Side-chain swaps in an antibody Fv against the TMED5 GOLD domain

A binder at this site must cover a few exposed hydrophobic side chains while accommodating the many carboxylates around them, which are costly to strip of water without a polar partner. The site spans strands and loops of the GOLD domain of mouse transmembrane emp24 domain-containing protein 5 (TMED5). All structures and binding outcomes here are computed predictions, not measurements.

Target sequence: KECFYQPMPLKASLEIEYQVLDGGELDIDFHLTSPEGRTLVFEQRKSDGVHTIETEDGDYMFCFDNTFSTISEKVIFFELIL

Starting Fv: VH: QVQLVQSGAEVKKPGASVKVSCKASGYTSRLQKFHWVRQAPGQGLEWMGRIHPIEDYTKYAPRLQDRVTMTRDTSTSTVYMELSSLRSEDTAVYYCARQQLPRSKNEEYGFYWGQGTTVTVSS VL: DVVMTQSPLSLPVTLGQPASISCKSSQSLVRSNGETYLNWFQQRPGQSPRRLIYKVSNRDSGVPDRFSGSGSGTDFTLKISRVEAEDVGVYYCMQDLFAVWTFGQGTRLEIK

Folding the sequences together gives this model.
């Protein structure tokens, strides 16, 4: 499980794109959490995703989680577009 | 409109290498990956591998991984497949195909084929 | 690698009659999210392949509704309710669940 933080200002745009390039069934769990700790996105066992949100002031957390898999190695690509 | 244009037919001798190009009209983005699929005369489709051109990441069919190399030139929106140590069994039409990931989670990836490149390996 | 086995390999059909093609995989094509990653491709004579069906039963854009897919787990079927002349060609199943993709050997559909 790998988590990343992105500080954002109020009323900005945060877009996250991700894809699984290799490993197992090409699946990953993804979640995105607001600065207040609310889950904004939760996707299980997906190969890719694109999400755009209008931000509040604070740190957004996004995580890629493969703990459900017996295959320990996944190659994930992601990009943040502000 | 997305178009894939492949390089022209090739005639090679056993032991040589061949490098086939596939130019994608449009733009390069991280939502794109390219596959190579070949088809020997009268035979079925064989997946050779794929390249993620922006990430420069490749995955090859295990049967071919010792002889195949896939590369790209992002400045010309072109991907390449090189097959070395050619044998007569490598005579085939080589297709590139573009896998276009959707921008909406309710859509499926698009899949678009090039016109094919005939490679003939003869002694 | 996942082995994909089609039957029949050759399928002569009278125009206007139904056709059915079977595909079996050597392992389950179901991802843990419940989706099944089985596709059907058509290759008309002298042309590049095109995708007909994705995720077992979803028709790709522009594919006529006479094509339908079904199945589960490891057993899948492509049906053509009424074969037309333009349906002549070779049909392939393919799995894209894993990083290494595999095709079936193909089924040649011909008009009697």
């Amino acid at each position: 499980k790998e988590c990343f933080y992105q500080p954002m200002p109020l009323k900005a745009s945060l877009e996250i794109e991700y894809q699984v390039l290799d490993g197992g069934e090409l699946d990953i769990d993804f979640h995105l959490t607001s600065p207040e700790g609310r889950t904004l996105v939760f996707e299980q066992r997906k190969s890719d995703g694109v999400h755009t949100i209008e931000t509040e002031d604070g740190d957004y957390m996004f995580c890629f989680d493969n703990t459900f898999s017996t295959i320990s190695e996944k190659v994930i690509f992601f990009e943040l577009i502000l | 409109q997305v178009q894939l244009v492949q390089s022209g037919a090739e005639v090679k001798k056993p032991g040589a290498s061949v490098k086939v190009s596939c130019k994608a009209s449009g733009y390069t983005s991280r939502l794109q990956k390219f596959h190579w699929v070949r088809q020997a005369p009268g035979q079925g489709l064989e997946w050779m591998g794929r390249i993620h051109p922006i990430e420069d990441y490749t995955k090859y069919a295990p049967r071919l991984q010792d002889r195949v190399t896939m590369t790209r030139d992002t400045s010309t929106s072109t991907v390449y497949m090189e097959l070395s140590s050619l044998r007569s069994e490598d005579t085939a039409v080589y297709y590139c195909a573009r896998q276009q990931l959707p921008r909406s989670k309710n859509e499926e990836y698009g899949f678009y084929w090039g016109q094919g490149t005939t490679v003939t390996v003869s002694s | 690698d996942v082995v994909m086995t089609q039957s029949p390999l050759s399928l002569p059909v009278t125009l206007g009659q139904p056709a059915s093609i079977s595909c079996k995989s050597s392992q389950s094509l179901v991802r843990s999210n419940g989706e099944t990653y089985l596709n059907w491709f058509q290759q008309r004579p002298g042309q590049s392949p095109r995708r007909l069906i994705y995720k077992v039963s979803n028709r790709d854009s522009g594919v006529p509704d006479r094509f339908s897919g079904s199945g589960s787990g490891t057993d899948f079927t492509l049906k053509i309710s009424r074969v037309e002349a333009e349906d002549v060609g070779v049909y392939y199943c393919m799995q894209d669940l894993f990083a290494v993709w595999t095709f079936g050997q193909g089924t040649r559909l011909e008009i009697k």

Binder residues are marked HC (heavy chain) or LC (light chain), and residues with neither mark belong to the target. Numbering is sequential along each chain and follows no antibody scheme. Each variant is made from, and compared with, the best design so far, called the incumbent.

Variant 1 combines HC K33L, HC K105D and LC L97H, and the complex is predicted to form less readily. In the starting design, HC K33 hydrogen-bonds to target Q19, LC L97 rests against E25, and HC K105 grazes E43 and K46. The variant cannot be placed reliably on the target, so its contacts offer no explanation.

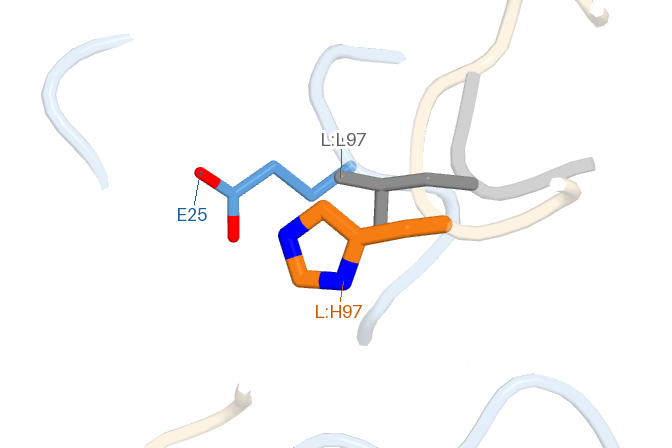
LC L97H beside target E25, with the old side chain in gray, the new one in orange and the target in blue. Dashes in these pictures mark polar contacts in a single prediction; the text goes by what most predictions agree on, which may be fewer bonds.

Variant 2 carries HC K105W, and its predicted binding is on par with the incumbent's. The lysine only brushes target E43 and K46, and the tryptophan only E43, suggesting that this CDR-H3 position contributes little. Elsewhere, HC R30 trades packing against E79 for contacts with E15, E17 and I81. The swap is not kept.

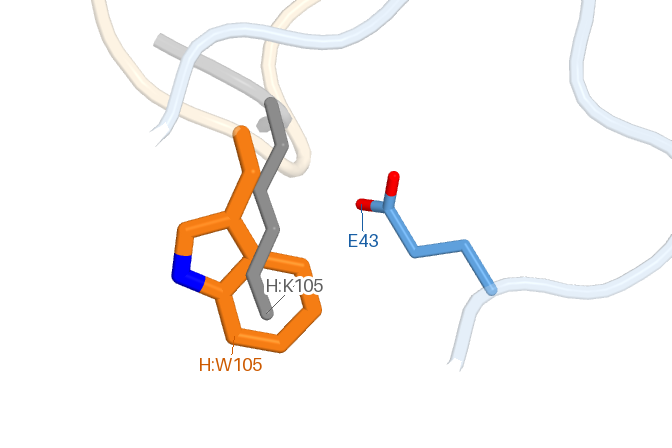
HC K105W near target E43.

Variant 3 pairs HC Y57F with LC R31T, which, per the model, probably impairs recognition. HC Y57 lies against target L21, D22 and V75 and hydrogen-bonds to D22, while LC R31 bonds to the E25 backbone and S47. Phenylalanine lacks the hydroxyl and threonine lacks arginine's reach, so either could be responsible, but there is no dependable structure of the variant.

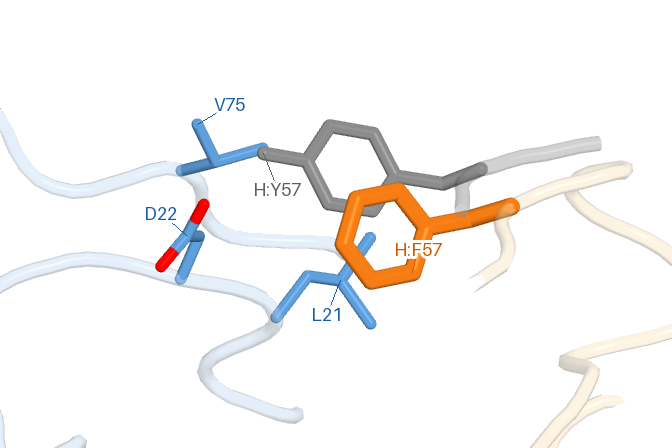
HC Y57F with target L21, D22 and V75.

Variant 4 makes LC R31S alone, and its predicted affinity stands below the incumbent's. Besides forming its hydrogen bonds, this CDR-L1 arginine lies along target D27 and R45. Serine is probably too short to bridge those loops, which seems to matter in this background, although the variant's binding geometry is uncertain.

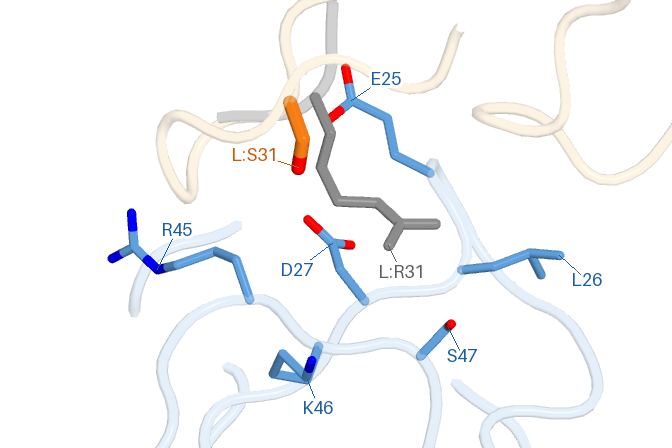
LC R31S with target E25, D27, R45 and S47.

Variant 5 introduces HC E55A, and the modelled complex forms more readily. The CDR-H2 glutamate hydrogen-bonds to target Q19 but also holds a charge against hydrophobic L21 and F77. Alanine keeps the F77 contact, HC H52 takes over the bond to Q19, and both HC H52 and HC I54 settle against F77. Removing a carboxylate from a nonpolar patch on an acidic surface plausibly explains the gain. This variant becomes the incumbent.

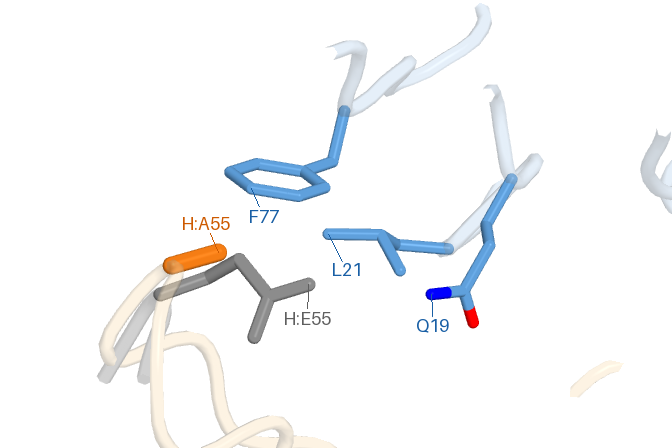
HC E55A with target Q19, L21 and F77.

Variant 6 carries HC Y57L, and its computed binding is worse than the incumbent's. Leucine retains target L21 but gives up V75 and D22, including the hydrogen bond, and HC A55 leaves F77. New contacts elsewhere, among them a salt bridge from HC K105 to E43, apparently do not make up for tyrosine's broad ring and polar tip.

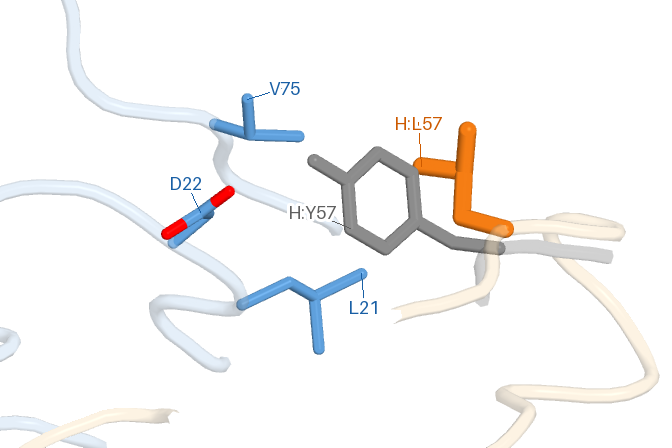
HC Y57L with target L21, D22 and V75.

Variant 7 combines HC K33F, HC P102E and LC F98G, which the model suggests probably enhances recognition. HC K33, by now only skimming target Q19, gives way to a ring that lies on L21, a reasonable nonpolar match. HC P102 grazes V50, whereas HC E102 has no stable partner. LC G98 gives up the phenylalanine's contact with E25 and sits lightly by G24 and L26. Elsewhere, the HC Q32 backbone bonds to Q19 and HC R50 to the L21 backbone, while light-chain contacts with D27 and R45 thin out. No single swap can be credited, and all three are carried forward.

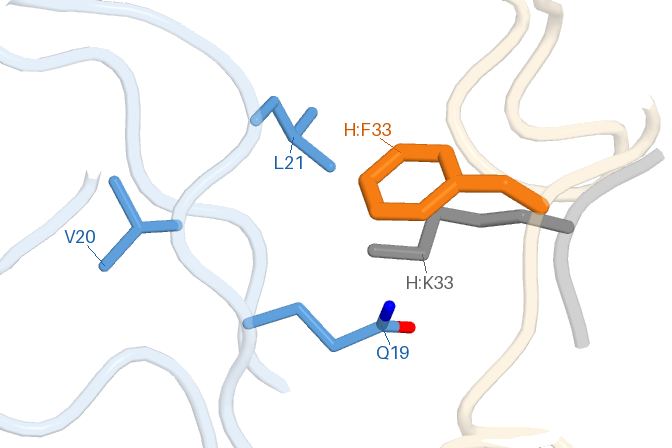
HC K33F with target Q19, V20 and L21.

Variant 8 pairs HC L101G with HC R103S, and its expected affinity stands above the incumbent's. The old CDR-H3 side chains are large yet scarcely reach the target, leucine near Q19 and D48 and arginine near V50. HC S103 nestles against D48 and G49, forming hydrogen bonds with D48 that involve the backbone and side chain of both residues. The HC E102 backbone also bonds to D48. The glycine makes little contact itself but may let the loop approach, though the swaps are not tested separately. Both enter the incumbent.

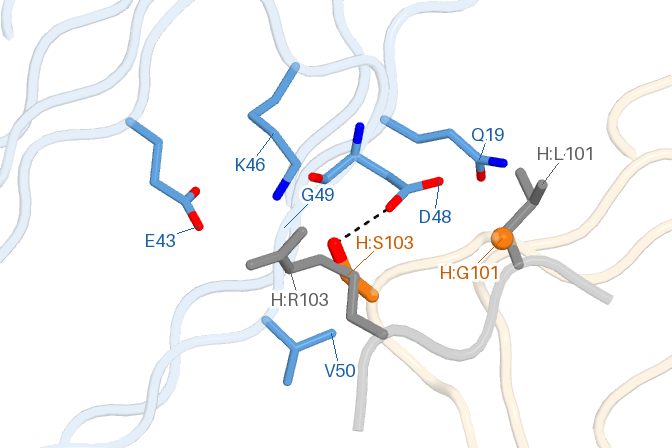
HC R103S and HC L101G with target Q19, D48, G49 and V50.

Variant 9 joins HC Q32T to LC R31S, and the complex is predicted to form about as readily. HC T32 preserves the bond to target Q19, as befits a backbone interaction. LC S31 loses the link to S47 but hydrogen-bonds to E25. The contrast with variant 4 may mean that the remodelled interface depends less on the arginine, although compensation by HC Q32T cannot be excluded. Neither swap is kept.

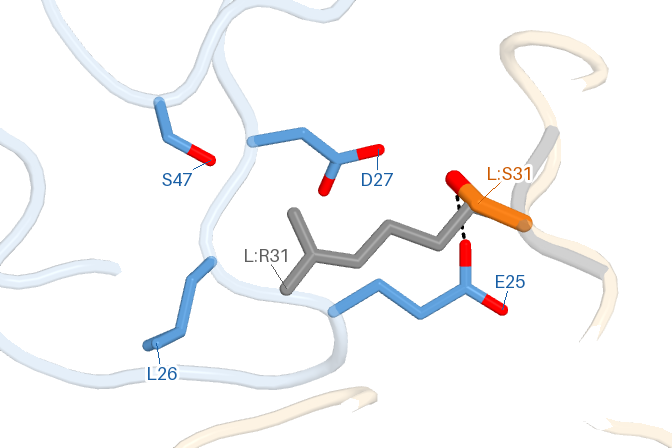
LC R31S with target E25, L26, D27 and S47.

Variant 10 combines HC L31E, LC V30Y and LC G98V, which, per the model, probably impairs recognition severely. HC L31 covers target Q19, D48 and V50, whereas glutamate makes only a backbone bond to Q19. The bond from HC Q32 to Q19 and the salt bridge from HC R30 to E79 also disappear. Both light-chain positions remain marginal contacts, so placing an acid near D48 is a likely, though unisolated, cause.

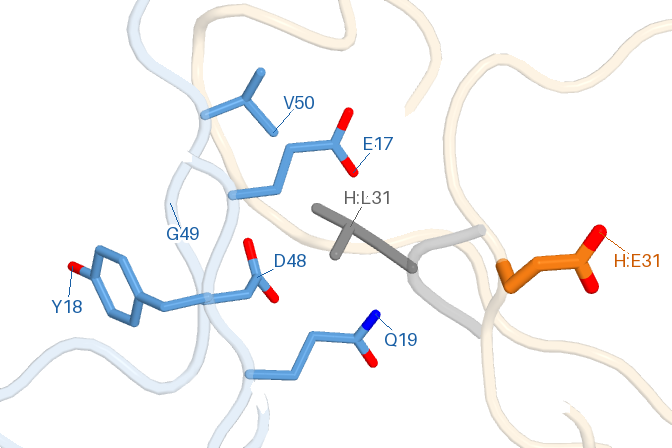
HC L31E with target E17, Q19, D48 and V50.

Variant 11 carries HC F33S, HC R50Y and HC A55I, and its predicted affinity stands far below the incumbent's. Serine largely vacates the ring's place on target Q19 and L21. Tyrosine preserves arginine's bond to the L21 backbone, and isoleucine touches L21 as well as F77. Meanwhile HC L31 shifts from D48 and V50 toward E17 and Y18, and HC Q32 loses Q19. Removing the ring may unseat CDR-H1, but the other swaps could contribute.

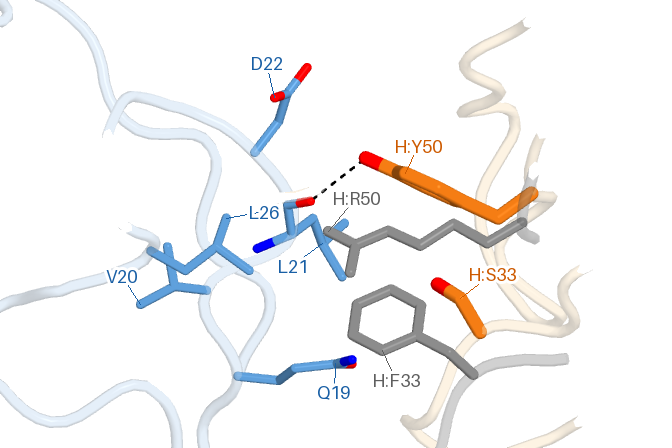
HC R50Y and HC F33S with target Q19, L21 and D22.

Variant 12 pairs HC I54Y with HC A55V, and the modelled complex forms less readily. Both positions keep target F77, while tyrosine adds packing and a hydrogen bond with E79 and valine reaches L21. However, HC H52 lifts off F77, and HC L31 and HC F33 no longer pack against Q19. The extra bulk seems to gain local contacts at its neighbours' expense.

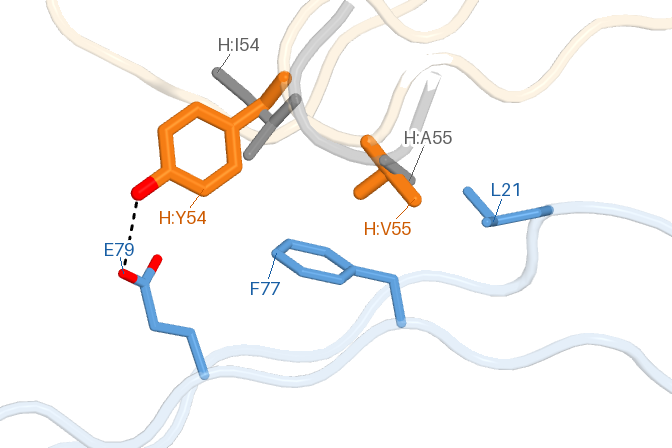
HC I54Y and HC A55V with target L21, F77 and E79.

Variant 13 makes HC R30L and HC E102N, and its predicted binding is worse than the incumbent's. Leucine cannot form arginine's salt bridge with target E79 and only brushes the surface. Asparagine keeps the backbone bond to D48, but adjacent HC S103 loses part of its bonding to that residue. Either loss could account for the decline.

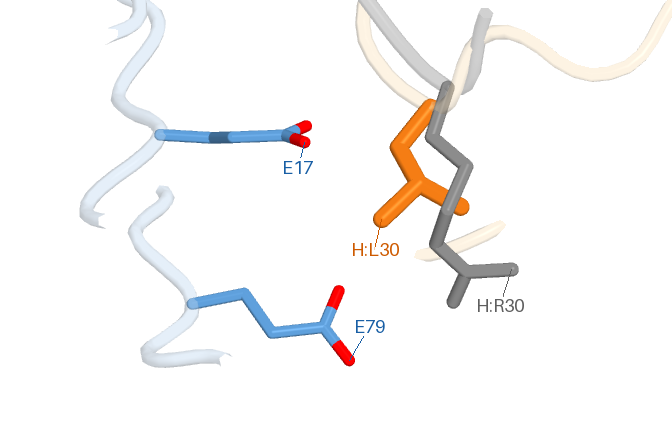
HC R30L with target E17 and E79.

Variant 14 carries HC F33W, which, per the model, probably leaves recognition intact. Tryptophan still covers target L21, although packing against Q19 is lost both here and at HC L31. The position appears to accept a larger ring without benefiting, and phenylalanine stays.

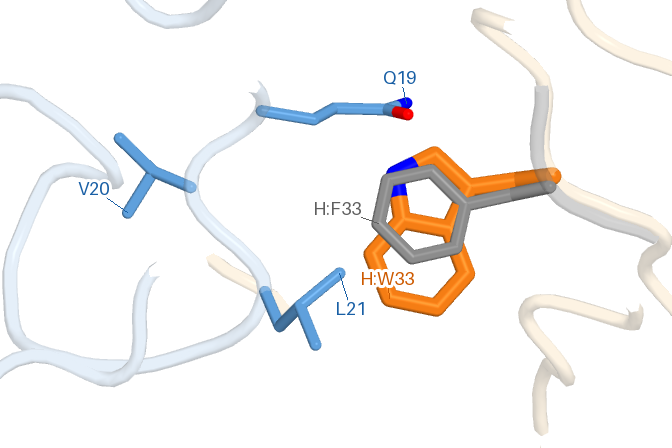
HC F33W with target Q19, V20 and L21.

The best design overall is variant 8, which carries HC K33F, HC E55A, HC L101G, HC P102E, HC R103S and LC F98G. It is predicted to bind far better than the start, and its interface is modelled with confidence.

Its sequence: VH: QVQLVQSGAEVKKPGASVKVSCKASGYTSRLQFFHWVRQAPGQGLEWMGRIHPIADYTKYAPRLQDRVTMTRDTSTSTVYMELSSLRSEDTAVYYCARQQGESSKNEEYGFYWGQGTTVTVSS VL: DVVMTQSPLSLPVTLGQPASISCKSSQSLVRSNGETYLNWFQQRPGQSPRRLIYKVSNRDSGVPDRFSGSGSGTDFTLKISRVEAEDVGVYYCMQDLGAVWTFGQGTRLEIK

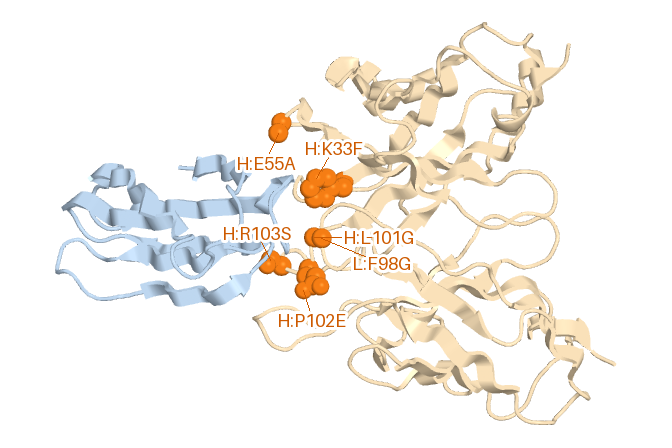
The whole complex, with the target in pale blue, the binder in pale orange and the side chains that differ from the start as orange spheres.

The predictions favor a closely fitted, largely nonpolar cover over target Q19, L21, V50 and F77, made of leucine at HC 31, an aromatic ring at HC 33, histidine at HC 52, isoleucine at HC 54 and alanine at HC 55. Around it they favor polar partners for the acids: HC R30 for E79, HC Y57 and HC K59 for D22, and a CDR-H3 with small residues at HC 101 and HC 103 that hydrogen-bonds to D48. Single swaps directly support only HC A55, HC Y57 and, in the starting background, LC R31, which engages E25 and S47. The other preferences rest on combined swaps or modelled contacts, and HC 105 appears to matter little. The predictions disfavor a carboxylate at HC 55 and leucine at HC 57 and, less certainly, an acid at HC 31, loss of the HC 33 ring or the HC 30 charge, and added bulk at HC 54 and HC 55.